# Substitutions in a nanobody against a contact-dependent growth inhibition immunity protein

Let's start with the surface our nanobody covers: the end of one helix, a short loop, the face of the next helix and, close by, the tail of the chain. It belongs to a contact-dependent growth inhibition system immunity protein from Enterobacterales. Every structure and binding outcome I describe is computed, and none has been measured.

Here is the target: MKFENIAYLLGAYFHQDWFYDAPSPDDVIRNFIERESTARILALKQELDQLLDSDKASISDSFIIDNNGYYDPHVDGLTVYEWLKKIQMMLI

And here is the starting nanobody: DVQLVESGGGLVQAGGSLRLSCAASGFTFSDYDMNWGRQAPGKGREWVSGISGDGDFTAYASSVKGRFTISRDNAKNTLYLQMNNLKPEDTALYYCARLEVNKGLRTLTAYWGQGTQVTVSS

Here is the predicted structure of the unmutated complex.
Amino acid sequence: MKFENIAYLLGAYFHQDWFYDAPSPDDVIRNFIERESTARILALKQELDQLLDSDKASISDSFIIDNNGYYDPHVDGLTVYEWLKKIQMMLI
Amino acid sequence: DVQLVESGGGLVQAGGSLRLSCAASGFTFSDYDMNWGRQAPGKGREWVSGISGDGDFTAYASSVKGRFTISRDNAKNTLYLQMNNLKPEDTALYYCARLEVNKGLRTLTAYWGQGTQVTVSS
Repeated sequence: MKFENIAYLLGAYFHQDWFYDAPSPDDVIRNFIERESTARILALKQELDQLLDSDKASISDSFIIDNNGYYDPHVDGLTVYEWLKKIQMMLI
Repeated sequence: DVQLVESGGGLVQAGGSLRLSCAASGFTFSDYDMNWGRQAPGKGREWVSGISGDGDFTAYASSVKGRFTISRDNAKNTLYLQMNNLKPEDTALYYCARLEVNKGLRTLTAYWGQGTQVTVSS
């Protein structure tokens, strides 16, 4: 809906075969930071700030797949919220 | 020396429009992403919009999407912000900025102008 840069990250970087591109989800995020323009990085940061500023903290377990992402944070011991928070912290 | 000089601010009624300009000098303008930021009274500075060096990618804060349009004229070294359907909450000092992510240090290098005041009356 209104998180087009989150959707871009998930669809373009966490596509069905993402693990051939990088050895870990963290390395995928590092690739994004390295390859994308400052304007896109800042837009993603703003969208994550907006999404995660809510005290409700309730984000659907299907959020990633609904945005065409193929990474399941639960395999790494993280909720979807916790993983998105980790991405937010990795961005400047 | 990087210089960024904003203009075009003023007093406008809610629902109105303004077009901000930023004259850039001291660097190769087309090589750099450019940004607008704003600071409302009593608040921290917030990012409003960004545009890539070639103008092909634009992005907006959610509070201004659909109302504001960023553009650039690389031949004139000028950045623009068209602001439509202005609201009292858009009242702020608006800054032109060259922002760079320092990928190795994970830091942001920022060059800001002095800003142009936009005041939206209800």

I number each chain sequentially, with no antibody numbering scheme. In the starting model, the binder's D33 and F57 sit near the beginning of the target helix that opens at T38. Farther along that helix, the binder's L99 meets L42, and its framework residues W47 and S62 reach Q46 and Q50, respectively. From CDR3, K103 hydrogen-bonds to the backbone of target I33, E34 and E36, while L108 rests on target I92. Each variant is built on the best design so far, and substitutions always refer to the binder.

1. We begin with D33F+R106W. D33, in CDR1, hydrogen-bonds to the backbone of target T38 and A39, while R106, in CDR3, grazes target M90 and I92. The way I see it, the pair is a predicted loss for binding, so we keep the starting design. The model cannot place this variant reliably. Phenylalanine cannot make the aspartate's hydrogen bonds, but either substitution could be responsible.

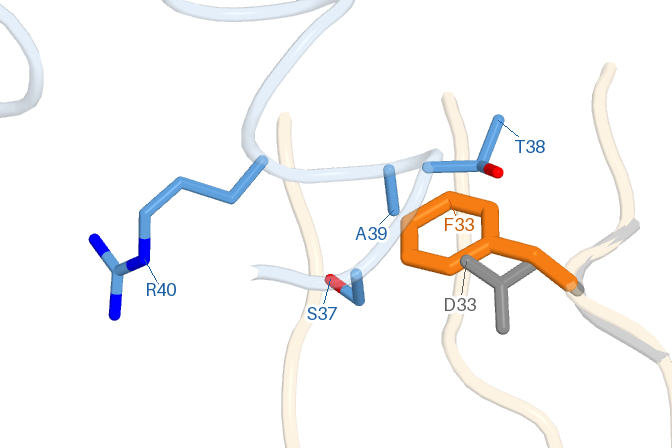
D33F is laid onto the earlier design's pose near target S37 through R40, with the old side chain gray, the new one orange and target residues blue. Throughout, dashed lines are the polar contacts of just the one model drawn; a bond that most other predictions lack is treated as absent in the text.

2. Next is N35V+F57Y. N35, in CDR1, brushes target L42, and F57, in CDR2, lies against target A39 and R40. Basically, the pair pushes predicted binding downward, and we leave it behind. No dependable bound structure emerges, so I have no contacts to explain why.

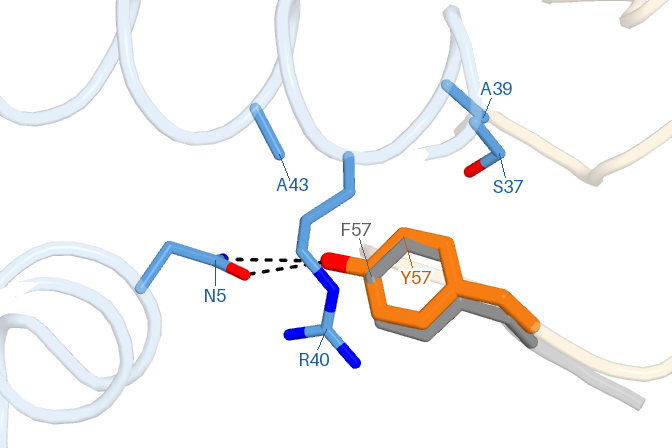
F57Y is shown with target N5, S37, A39, R40 and A43.

3. Now take G50T+R106N. G50, in CDR2, hardly reaches target A39, and R106 has only its light contact with target M90 and I92. This variant is predicted to show stronger binding than the starting design, and we carry both substitutions forward. T50 now presses on target A39, while N106 hydrogen-bonds to the backbone of target M90 and rests on I92. Among other shifts, the binder's F57 picks up target A43, and its V101 gains a backbone hydrogen bond to target T38. Filling the space beside a glycine and adding a polar contact could both help, and I can't divide the credit.

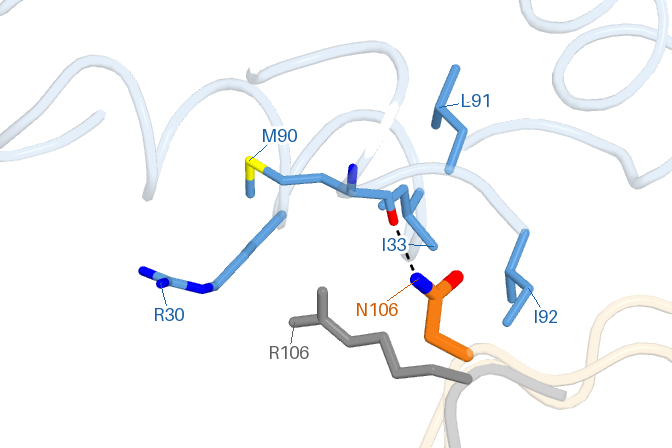
R106N is shown with target R30, I33, M90, L91 and I92.

4. D33I changes only the aspartate, which bonds to the backbone of target T38 and A39 and now also leans on A39. As I see it, this is a large predicted loss for binding, and D33 stays. The model finds no convincing placement. Backbone NH groups at the start of a helix lack their usual partners, and a carboxylate suits them well. Isoleucine probably leaves that need unmet.

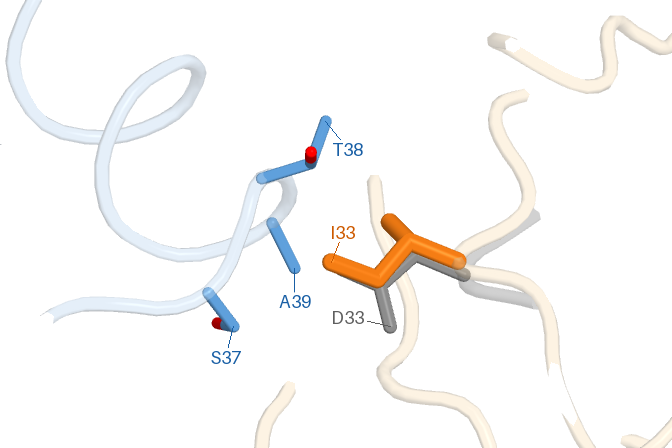
D33I is laid onto the earlier design's pose beside target S37, T38 and A39.

5. T50V swaps a hydroxyl for a methyl on the threonine touching target A39. Basically, it moves predicted binding almost nowhere, and we keep T50. Valine makes the same contact. The two side chains have nearly the same shape, so I infer that shape matters more here than the hydroxyl does.

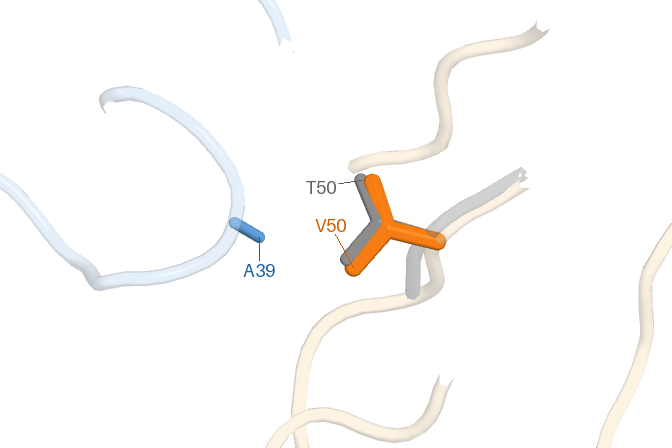
T50V is shown beside target A39.

6. L99D replaces the CDR3 leucine that sits against target L42. This variant is expected to bind far more weakly than the best design so far, so the leucine stays. There is no trustworthy structure to inspect, but putting a charge against a hydrocarbon side chain probably costs hydration and offers nothing in return.

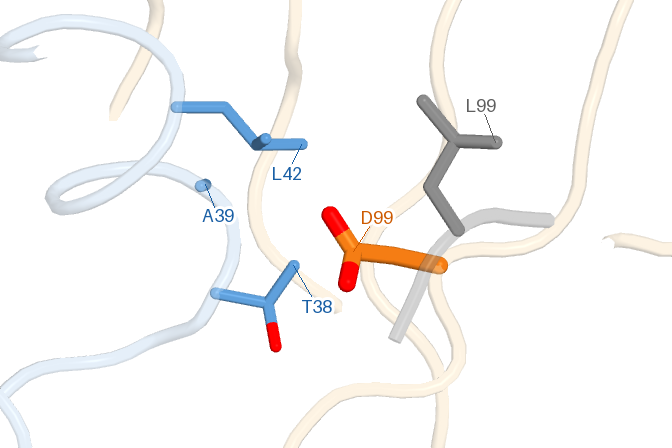
L99D is laid onto the earlier design's pose near target T38, A39 and L42.

7. A59L enlarges a CDR2 alanine that rests on target A43. To my eye, the prediction is a heavy loss for binding, and we keep A59. The model fails to settle on a bound arrangement. Where two alanines meet, the backbones lie close together, so I suspect leucine has too little room.

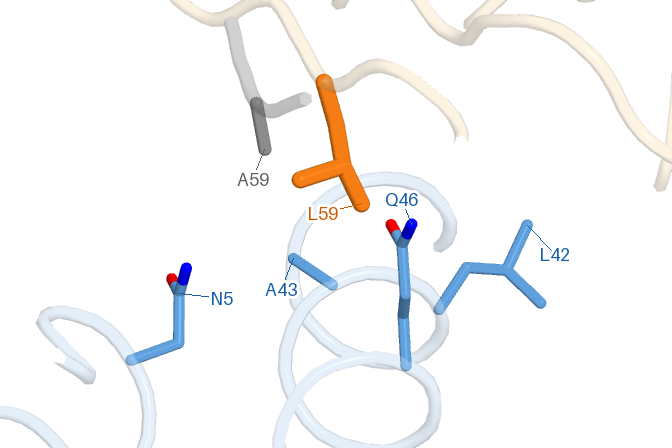
A59L is shown with target N5, L42, A43 and Q46.

8. A59G+L99W removes the methyl group facing target A43 and enlarges the side chain facing target L42. In short, the pair pushes predicted binding sharply downward, and neither is kept. Again the placement is uncertain. Glycine may give up a useful contact, tryptophan may crowd the helix, or both may happen.

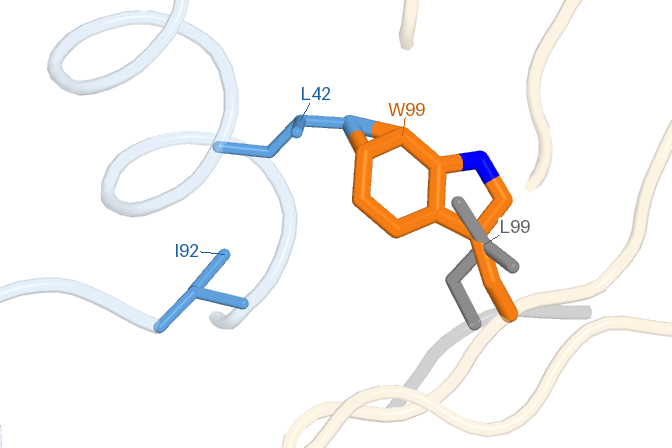
L99W is shown with target L42 and I92.

9. N106F replaces the asparagine that bonds to the backbone of target M90 and touches I92. This variant is expected to show weaker binding than the best design so far, and N106 stays. The ring lies against target I33 instead. That new hydrophobic contact apparently does not repay what is given up at the target's tail.

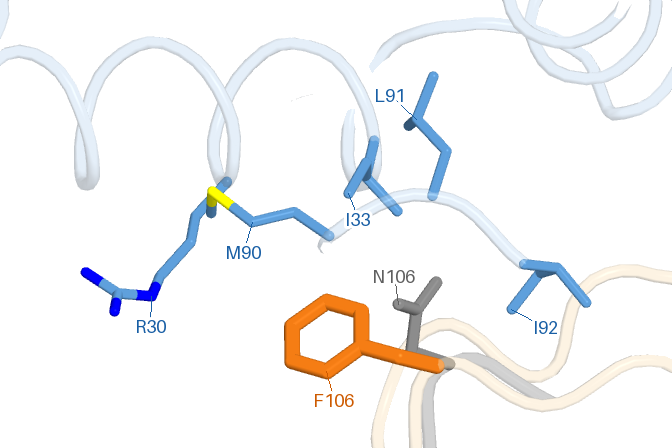
N106F is shown with target R30, I33, M90, L91 and I92.

10. S52T adds a methyl to a CDR2 serine that just skims target A39. The way I see it, S52T is a predicted gain for binding, and it joins the best design so far. T52 lightly touches target S37 and A39, and the binder's D33 regains a packing contact with target T38. The branched side chain may steady this corner, although such light contacts explain little.

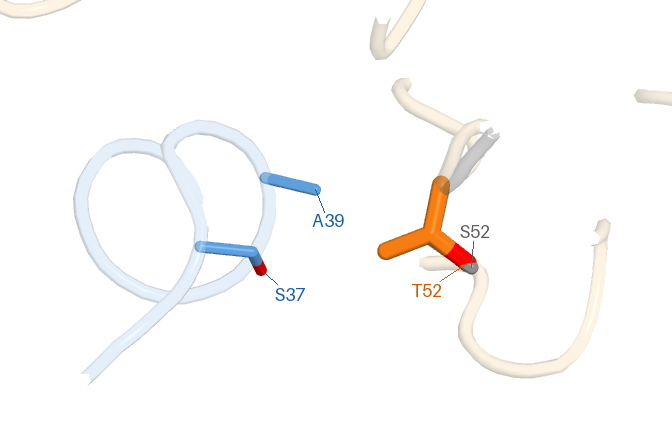
S52T is shown beside target S37 and A39.

11. A110E puts a charge at a CDR3 position with no consistent target contact. Basically, it pushes predicted binding upward, and we carry it forward. E110 has no consistent contact either, and the binder's D33 gives up that packing against target T38. The contacts don't explain the gain, and an effect on the shape of CDR3 is only a guess.

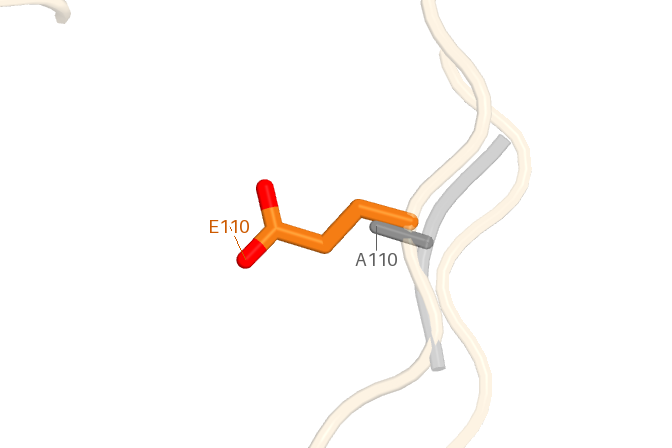
A110E is shown with no target residue close enough to draw.

12. F57I replaces the ring lying across target A39, R40 and A43 with a branched aliphatic group. This variant is predicted to show much weaker binding than the best design so far, so F57 stays. Isoleucine manages only a glancing contact with target R40. Being hydrophobic seems insufficient without the ring's reach and flat face.

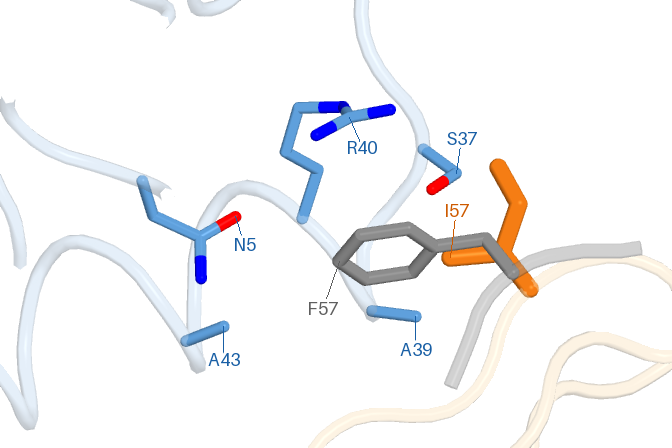
F57I is shown with target N5, S37, A39, R40 and A43.

13. Now consider N106Y. In the best design so far, N106 only brushes target M90, L91 and I92. I read the prediction as a large loss for binding, and we keep the asparagine. Tyrosine, like phenylalanine, settles on target I33. Some packing appears elsewhere, but the binder's V101 loses its backbone hydrogen bond to target T38 and its contact with I92. A ring here may pull CDR3 away from its better fit.

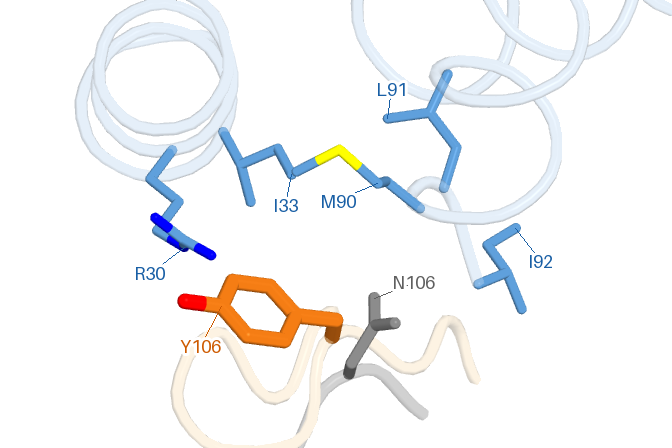
N106Y is shown with target R30, I33, M90, L91 and I92.

14. D33L puts a similarly shaped hydrocarbon in place of the aspartate bonded to the backbone of target T38 and A39. Put simply, it drives predicted binding far downward, and we discard it. No reliable complex emerges. As with isoleucine, the likely trouble is that nothing in the side chain can accept a hydrogen bond.

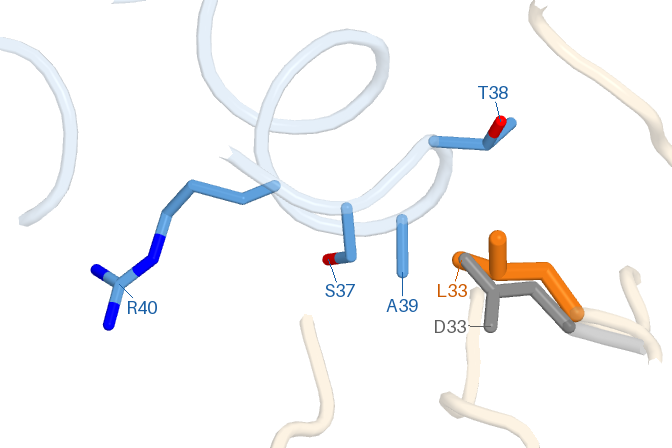
D33L is laid onto the earlier design's pose near target S37 through R40.

15. T50I+T52Y enlarges two CDR2 residues, the first resting on target A39 and the second grazing target S37 and A39. The variant is expected to bind far more weakly than the best design so far, and both threonines stay. I50 still meets target A39, and Y52 only skims S37 through A39. Meanwhile, the binder's D33 loses its hydrogen bonds to the helix. Extra bulk from either substitution may be prying the aspartate away.

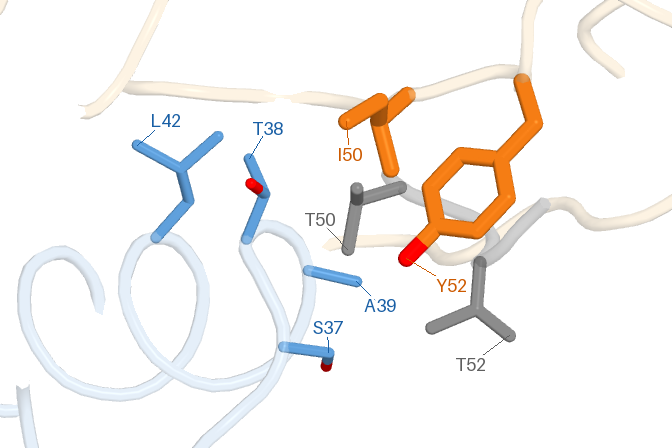
T50I+T52Y is shown with target S37, T38, A39 and L42.

16. F57V puts a small branched side chain where the ring covers target A39, R40 and A43. As I see it, this is a major predicted loss for binding, and we keep the ring. Valine scarcely reaches target R40. The binder's A59 gains contact with target A43, but its K103 loses the hydrogen bond to target I33. Valine is probably too short to cover this patch.

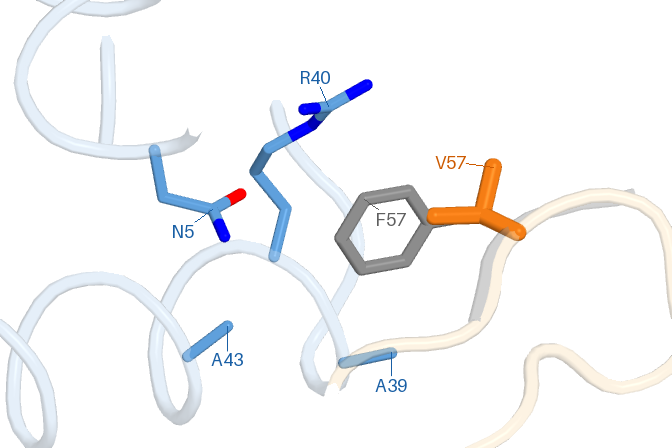
F57V is shown with target N5, A39, R40 and A43.

17. N35S+F57L changes both the asparagine brushing target L42 and the ring on target A39, R40 and A43. Basically, the pair sends predicted binding steeply downward, and neither is kept. S35 still brushes target L42, while L57 makes only faint contact with target S37, A39 and R40. The binder's V101 also loses its hydrogen bond to target T38. The missing ring would fit the other results at 57, but I can't exclude a cost from N35S.

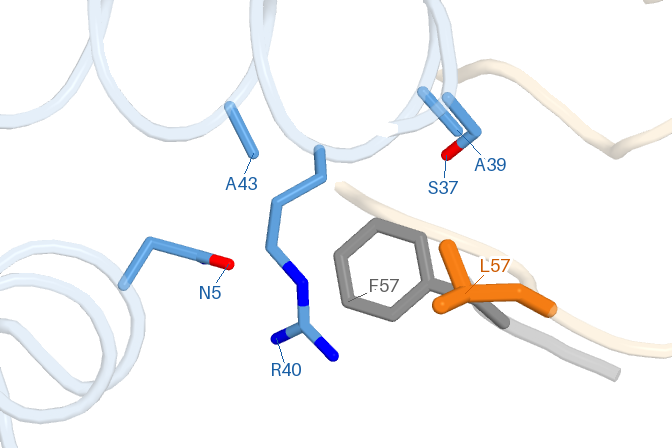
F57L is shown with target N5, S37, A39, R40 and A43.

18. F57E puts a negative charge in place of the ring that touches target A39, A43 and the positively charged R40. This variant is predicted to bind much more weakly than the best design so far, so F57 stays. Glutamate hydrogen-bonds to target S37 and forms no salt bridge with R40. The binder's W47 and A59 gain some packing, but its D33 loses hold of the helix backbone. I infer that the ring helps seat the binder in a way the new polar contact cannot.

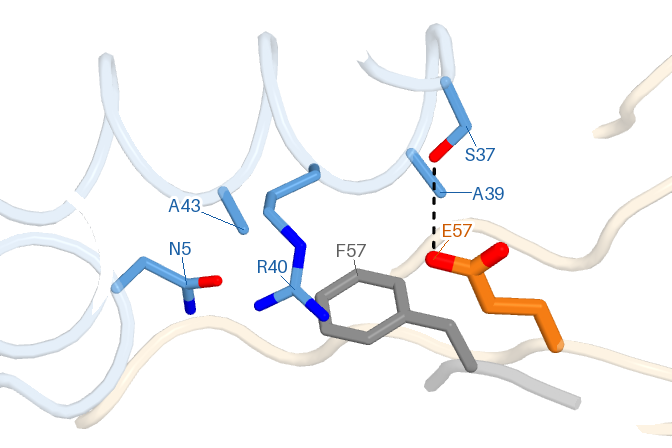
F57E is shown with target N5, S37, A39, R40 and A43.

The best design overall is therefore variant 11, which carries G50T+S52T+R106N+A110E. It is predicted to bind far better than the start, and its interface is modelled with confidence.

Here is its sequence: DVQLVESGGGLVQAGGSLRLSCAASGFTFSDYDMNWGRQAPGKGREWVSTITGDGDFTAYASSVKGRFTISRDNAKNTLYLQMNNLKPEDTALYYCARLEVNKGLNTLTEYWGQGTQVTVSS

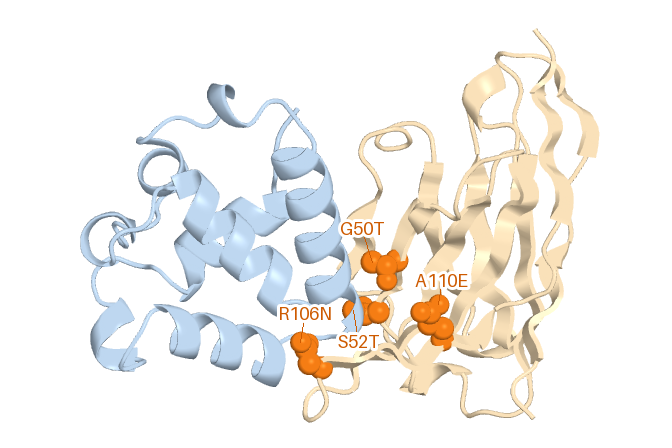
The whole final complex is shown with the target pale blue, the binder pale orange and the side chains that differ from the start as orange spheres.

So what does this target want from a binder? The predictions favor aspartate at binder position 33, bonded to the backbone of target T38 and A39. They favor phenylalanine at 57, spread across target A39, R40 and A43, and leucine at 99, against target L42. The final model also has the binder's V101 on target T38, I41 and I92, its K103 bonded to the backbone around target E34, and its L108 on target I92. From the framework, W47 meets target Q46, S62 bonds to Q50, and K65 forms a salt bridge with E4. No variant changes those additional positions, so their preferences remain open.

Around that core, the predictions favor modest side chains on the binder: threonine or valine at 50, threonine at 52, alanine at 59 and asparagine at 106. They also favor glutamate at 110, for no reason visible in the contacts. They argue against hydrophobic residues at 33, aliphatic or acidic replacements at 57, a negative charge at 99, aromatic rings at 106, and bulky additions where CDR2 lies close to the helix.